Client: The target is a BadM/Rrf2 family transcriptional regulator from Pseudomonadota.

Target sequence: MRLTKHTDYAFRVLIYLASMPEDRISTVQEIAEKFDVSRSHIMKIVHKLAGAGLIHASRGQHGGIRLGQPKESIDLRSVIELMEATLAPVNCDDPVCIIKKNCALKNILFEGQRQFLEHVERYTLADLAEPTVSIVRLLNKSRRG

Starting minibinder sequence: GFREEAIEILKKYLGIKNEDLLEFFADYMEEEFIGPDAEFTYDEAVDFLREFFEDDEEGYERILEVFEKYYQ

The two are predicted to dock like this:
Amino acid sequence: MRLTKHTDYAFRVLIYLASMPEDRISTVQEIAEKFDVSRSHIMKIVHKLAGAGLIHASRGQHGGIRLGQPKESIDLRSVIELMEATLAPVNCDDPVCIIKKNCALKNILFEGQRQFLEHVERYTLADLAEPTVSIVRLLNKSRRG
Amino acid sequence: GFREEAIEILKKYLGIKNEDLLEFFADYMEEEFIGPDAEFTYDEAVDFLREFFEDDEEGYERILEVFEKYYQ
Repeated sequence: MRLTKHTDYAFRVLIYLASMPEDRISTVQEIAEKFDVSRSHIMKIVHKLAGAGLIHASRGQHGGIRLGQPKESIDLRSVIELMEATLAPVNCDDPVCIIKKNCALKNILFEGQRQFLEHVERYTLADLAEPTVSIVRLLNKSRRG
Repeated sequence: GFREEAIEILKKYLGIKNEDLLEFFADYMEEEFIGPDAEFTYDEAVDFLREFFEDDEEGYERILEVFEKYYQ
């Protein structure tokens, strides 16, 4: 299973914000430069995350952004479901599967997806933002070269 | 002005309902594309709007019309 680039960058933005002091407001430019992505892409991420209340975007400092909820309350499943258009592992409707209702393959793959979502639901953004998380270390290391 | 017209387009074509978010986006575009301290060139602003509106071709055309109306 591979998550989309939108989900990947949504996690990167959230982890970055969670690693900041609580009173620090990040800018669109700052985030776009950190991850080497367009400001427009960051703004689309902001649209999704702020619409769901995961971040807060405020005026006055060229797109000031901070977490909208405590990092301990943002579970990974919620982020994945927000950012992914569909989580279905197969599409038996295109082409149409003659035995669709009883397809053992479909059932096995959907059970795997359910188990994946139940697993990631046990973790929060706080688990990813701790100093021992390799993703946070890698992001900080790339800033220095 | 630009800000008010951009808000209407964001509501209509991108379905944004959060007033703080609407103001955030419209103020960002006005300040960065049109304002006295604008950091985007004309071409950069057009590229931003194309990418931001992505698959909403009509929304893109409408926001581009508003941008060009107030550019300079």

Consultant: All the structures, and the effect of every edit, come from computational predictions rather than measurements.

Client: Would Y28V with E51D strengthen how the binder grips the target?

Consultant: No, the predicted grip weakens. In the parent sequence, binder Tyr28 rests against target Val28 and Met43, and binder Glu51 hydrogen-bonds to target Ser38. The variant cannot be placed reliably on the target. Valine may be too short for that hydrophobic patch, but this round cannot separate the edits.

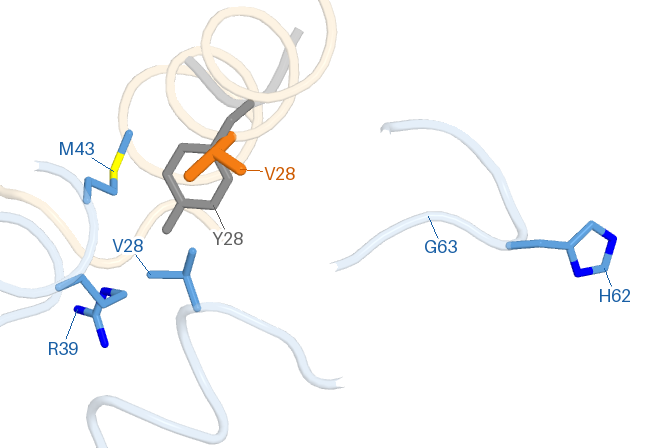
Y28V near target Val28, Arg39, Met43 and His62, with the old side chain gray, the new one orange and target residues blue. Here and below, any dashes link polar atoms that lie close in one sampled model; the text follows the consensus of the predictions, so the two can differ.

Client: What's the effect of E51D alone on binding?

Consultant: Positive, as predicted. On the binder's third helix, Asp51 trades the hydrogen bond to target Ser38 for one to Ser40 and adds a salt bridge to target Lys44. The shorter side chain seems to position its charge better. Binder Asp20 also gains contact with target His56. E51D enters the parent sequence.

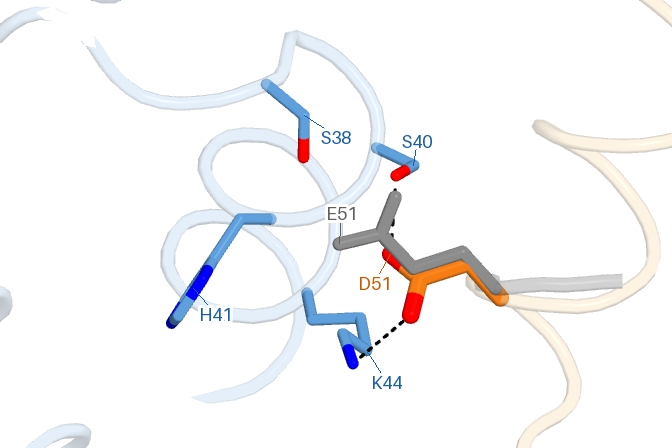
E51D beside target Ser38, Ser40, His41 and Lys44.

Client: If F25Y went into the binder, would the complex be more or less stable?

Consultant: Much less stable, by the prediction. Phe25, on the binder's second helix, nestles against target Met43, Val46 and His47, and tyrosine leaves no dependable bound arrangement. Its hydroxyl probably finds neither room nor a partner in this largely nonpolar spot.

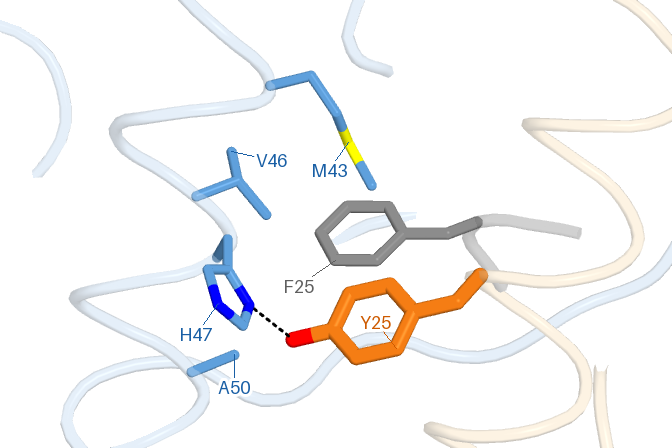
F25Y beside target Met43, Val46, His47 and Ala50.

Client: Would D20E with E39D leave the binder binding any differently from the parent sequence?

Consultant: Yes, it is predicted to bind more strongly. Binder loop residue Glu39 only grazes target Arg39, whereas Asp39 forms a salt bridge with it. Binder residue 20 leaves target His56 to brush Ala57 and Ser58, and binder Phe24 loses target Val28. The bridge is a plausible cause, though not isolated. Both edits carry forward.

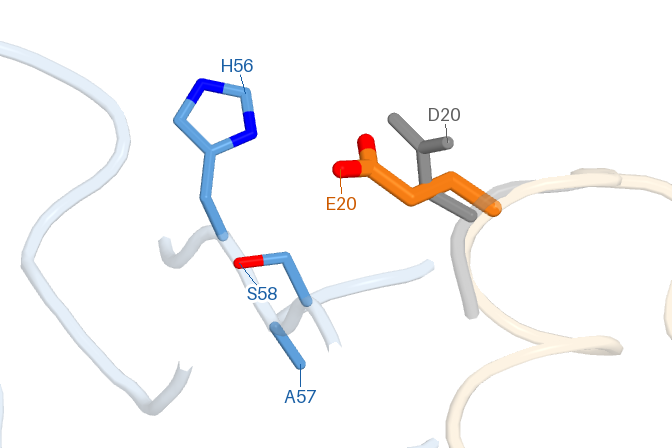
D20E beside target His56, Ala57 and Ser58.

Client: Will D39Y let the binder engage the target more strongly?

Consultant: No, far less strongly in the model. Tyrosine lies against target Arg39 but gives up the salt bridge, and binder Phe24 regaining target Val28 does not compensate. Charge appears to matter more than bulk here.

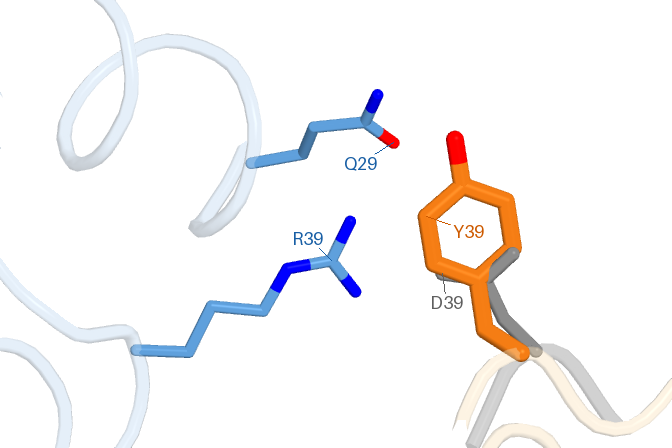
D39Y beside target Gln29 and Arg39.

Client: Is the Y28I variant likely to gain or lose affinity?

Consultant: It is predicted to lose a great deal. Binder Tyr28 covers target Val28 and Met43, while isoleucine, like valine earlier, yields no trustworthy placement. Being hydrophobic is apparently not enough, and the ring's reach or flat shape may be needed.

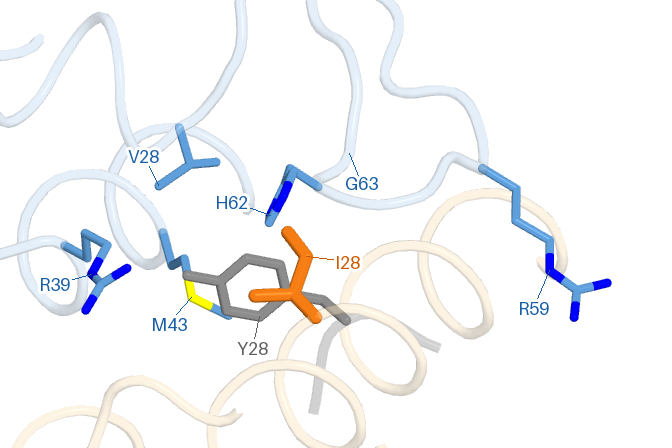
Y28I near target Val28, Arg39, Met43, Arg59 and His62.

Client: Would L14I with D51T strengthen the binder's grip?

Consultant: No, the modelled grip loosens. Binder Ile14 meets target His47 more fully than leucine does. Binder Thr51 still touches target Ser40, but loses the hydrogen bond to it and the salt bridge to target Lys44. Removing the charge may outweigh the added packing, though either edit could be responsible.

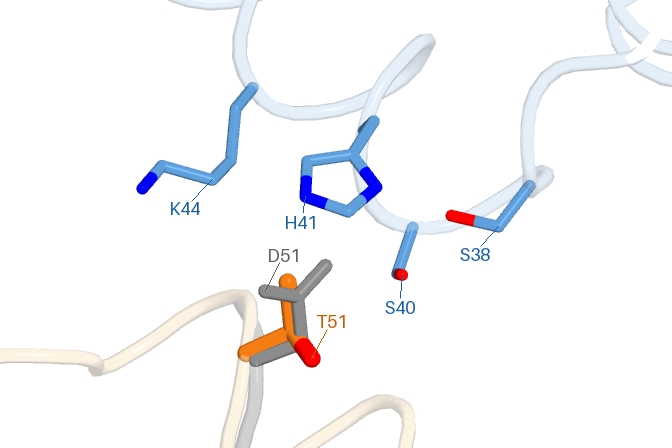
D51T beside target Ser38, Ser40, His41 and Lys44.

Client: What's the effect of F24W with F25W on binding?

Consultant: Strongly negative, in the prediction. Binder Phe24 fits against target Met43, Ala57, Ser58 and Arg59, and binder Phe25 against target Met43, Val46 and His47. With two tryptophans, the binder's position becomes uncertain. The larger rings probably overcrowd this surface, but neither can be blamed individually.

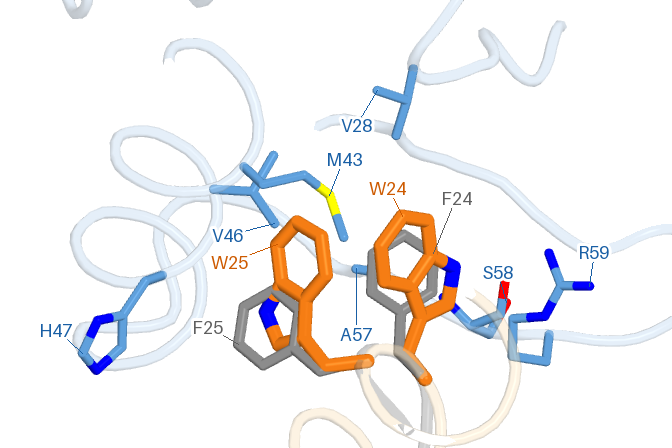
F24W and F25W laid onto the parent's pose, near target Val28, Met43, Val46, His47, Ala57 and Arg59.

Client: With F25M and Y60F, would the complex be more or less stable?

Consultant: More stable, as computed. Binder Met25 keeps contact with target Met43 and His47 while releasing Val46, and binder Phe24 gains target Val28 and Gly64. Flexible methionine may let its neighbour settle in a way that stiff rings do not. Binder residue 60, on the fourth helix, has no lasting target contact before or after, but could contribute indirectly. Both edits join the parent sequence.

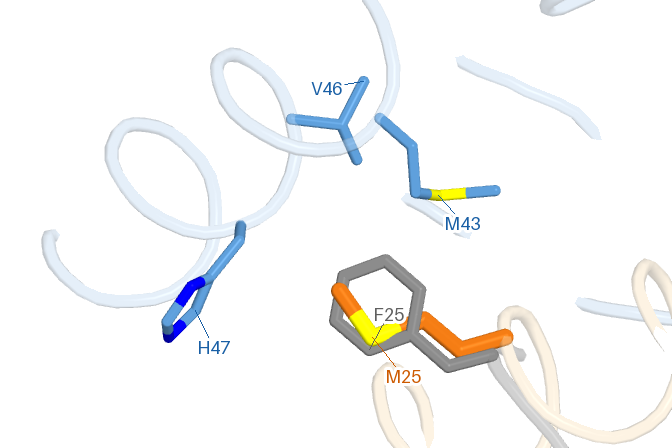
F25M beside target Met43, Val46 and His47.

Client: Would L14H leave the binder binding any differently?

Consultant: Yes, far more weakly, the prediction says. Leu14, on the binder's first helix, only skims target His47. Histidine makes fuller contact, but binder Glu23 loses its packing against target Arg59, and binder Phe24 loses target Gly64. A polar ring here may disturb the binder's own core and shift its second helix.

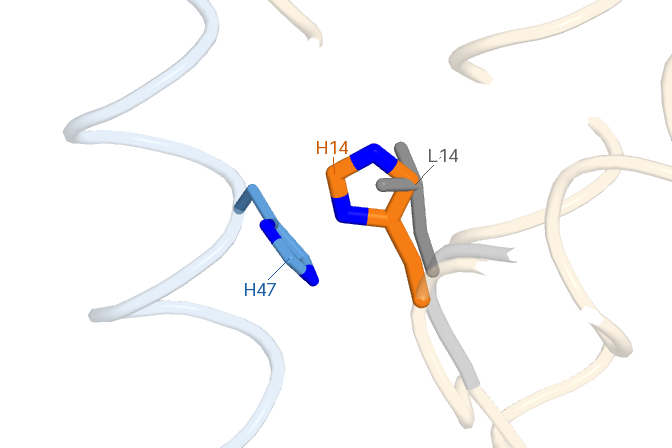
L14H beside target His47.

Client: Will F48D let the binder engage the target more strongly?

Consultant: No, predicted engagement is far weaker. Phe48, on the binder's third helix, spans target Arg39, Ser40 and Met43, and aspartate gives no reliable bound structure. Despite the nearby arginine, a small charged group probably cannot replace a ring covering methionine.

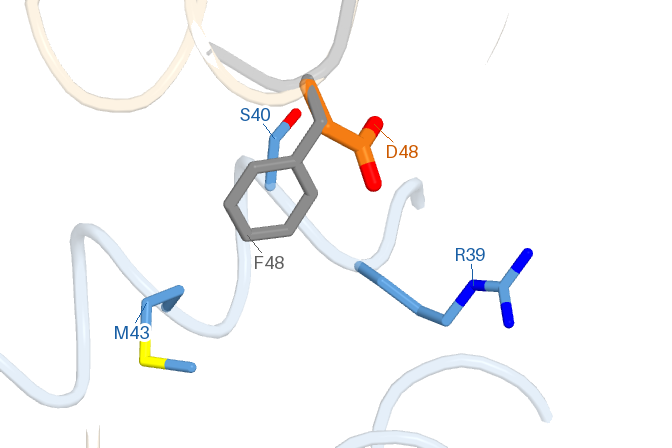
F48D laid onto the parent's pose, beside target Arg39, Ser40 and Met43.

Client: Assess whether L21I with D39N is likely to gain or lose affinity.

Consultant: It is expected to lose affinity. Binder Leu21 touches target His47 and Ala50, whereas isoleucine keeps only Ala50. Neutral binder Asn39 hardly reaches target Arg39, so the salt bridge goes, and binder Phe24 loses target Gly64. That fits a preference for charge at binder position 39, though both edits remove contacts.

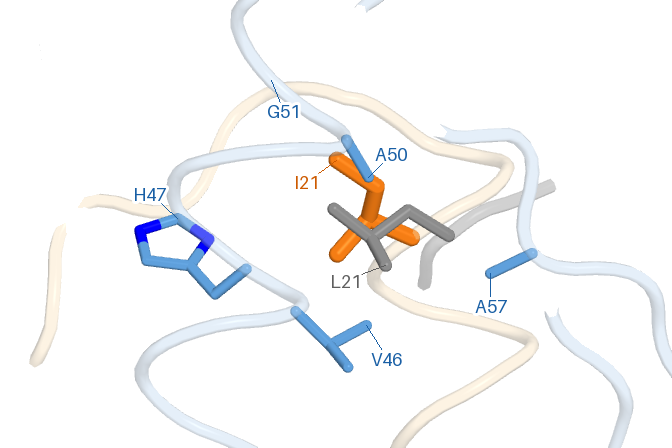
L21I near target Val46, His47, Ala50, Gly51 and Ala57.

Client: Would D51E strengthen how the binder grips the target?

Consultant: No, it weakens the computed grip. The side chain's hydrogen bond returns from target Ser40 to Ser38, and the salt bridge to target Lys44 disappears, although a backbone hydrogen bond to that lysine remains. Binder Phe48 gains a backbone hydrogen bond to target Ser40, apparently too little in exchange. With the charge unchanged, length seems decisive.

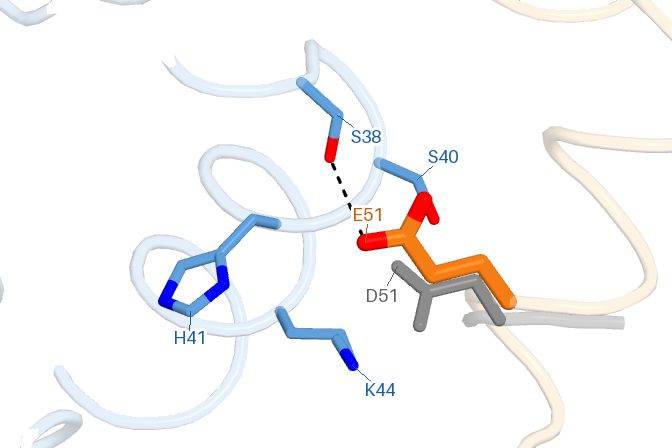
D51E beside target Ser38, Ser40, His41 and Lys44.

Client: What's the effect of E31R on binding?

Consultant: Positive, in the model. Neither glutamate nor arginine at this position on the binder's second helix touches the target consistently, so contacts do not explain the gain. Reversing a charge might ease repulsion along this acidic helix, but that is conjecture. E31R carries forward.

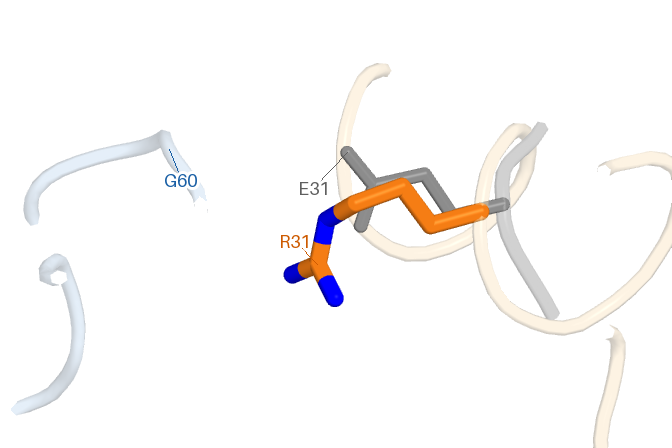
E31R near target Gly60.

Client: If F33L went in, would the complex be more or less stable?

Consultant: Less stable, as predicted. Binder residue 33 has no persistent target contact as phenylalanine or leucine, so the interface offers no explanation. The ring may support the binder's own fold.

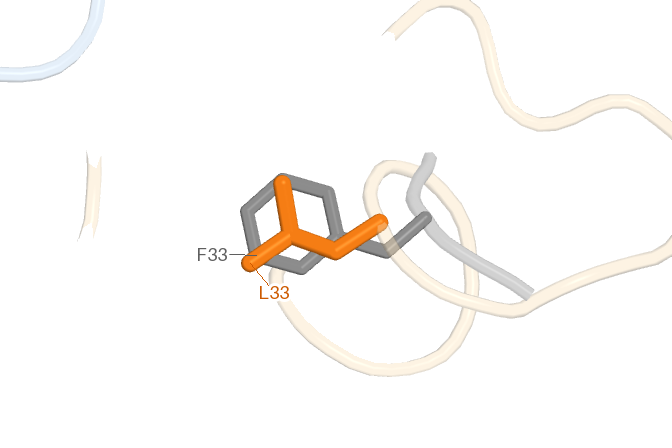
F33L, with no target residue close enough to be drawn.

Client: Would L21I with F52W bind any differently from the parent sequence?

Consultant: Yes, more weakly in the prediction. Binder Ile21 again loses target His47, while binder Trp52 reaches it and retains target Met43 and Lys44. Binder Glu20 gains a hydrogen bond to the backbone of target Ala57, and binder Glu44 a salt bridge to target Arg39. However, binder Met25 and Glu54 lose their packing against target His47 and Lys44, respectively. Tryptophan may displace its neighbours, but neither edit is tested alone.

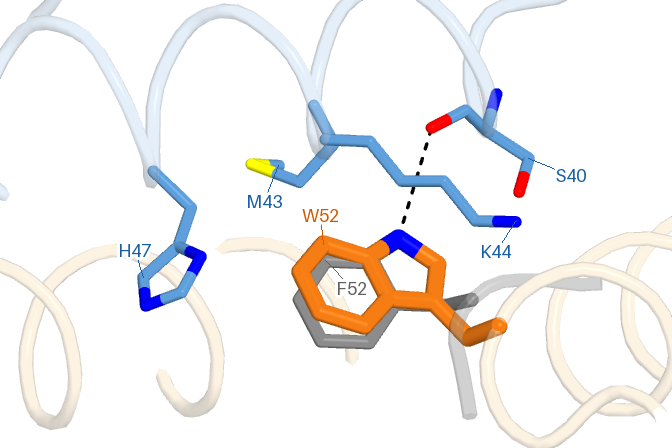
F52W beside target Ser40, Met43, Lys44 and His47.

Client: Will E20V let the binder engage the target more strongly?

Consultant: No, less strongly, as modelled. Binder Glu20 now lies along target Ala57 and Ser58, while valine only brushes target His56 and Ala57. Binder Arg31 gains a hydrogen bond to the backbone of target Gly60, without making up the difference. Valine probably lacks the reach, and it generally suits helices less well.

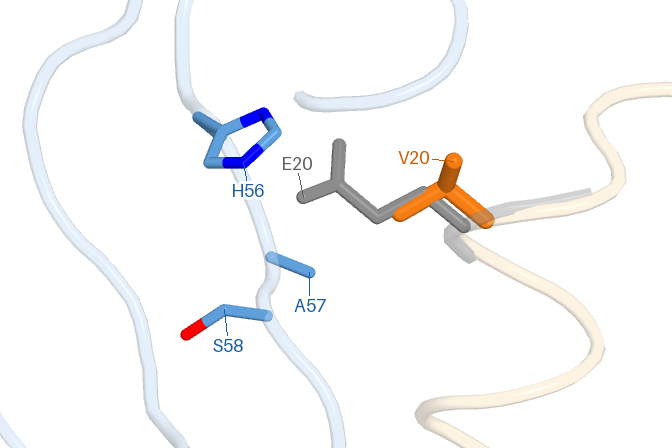
E20V beside target His56, Ala57 and Ser58.

Client: Which design comes out best overall?

Consultant: The parent sequence from the E31R round, carrying D20E, F25M, E31R, E39D, E51D and Y60F. It is predicted to bind far better than the start, with a confidently modelled interface.

Final sequence: GFREEAIEILKKYLGIKNEELLEFMADYMEREFIGPDADFTYDEAVDFLRDFFEDDEEGFERILEVFEKYYQ

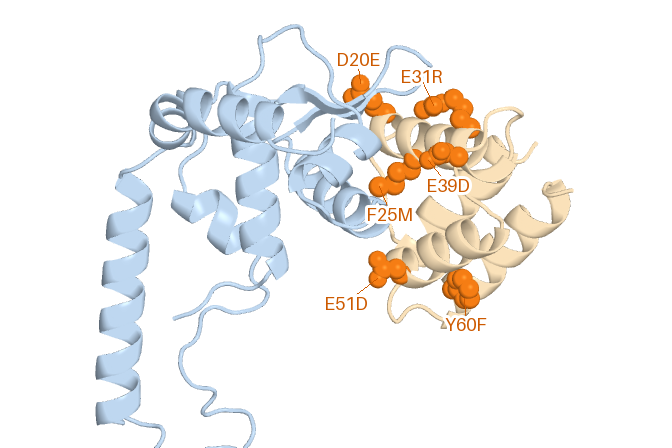
The final complex, with the target pale blue, the binder pale orange and side chains that differ from the start as orange spheres.

Client: What does this target want from a binder?

Consultant: The predictions favor a hydrophobic cluster around target Met43, built from binder Phe24, Met25, Tyr28, Phe48 and Phe52, with binder Leu21 against target His47 and Ala50. On the binder, they favor keeping the rings at 28 and 48, and flexible methionine at 25, though its gain comes together with Y60F.

Around that cluster, they favor acids facing the target's basic residues: binder Asp51 with target Lys44 and its neighbour Ser40, binder Asp39 with target Arg39, and binder Glu23 with target Arg59. Aspartate over glutamate is best supported at 51. Binder Glu20 is preferred to valine, while binder Arg31 and Phe33 are favored for reasons the contacts do not show.

The binder changes to avoid are short branched side chains at 28, tyrosine at 25, paired tryptophans at 24 and 25, histidine at 14, aspartate at 48 and, probably, loss of the negative charge at 39 or 51. Isoleucine at 21 and tryptophan at 52 are suspect, though seen only alongside other edits.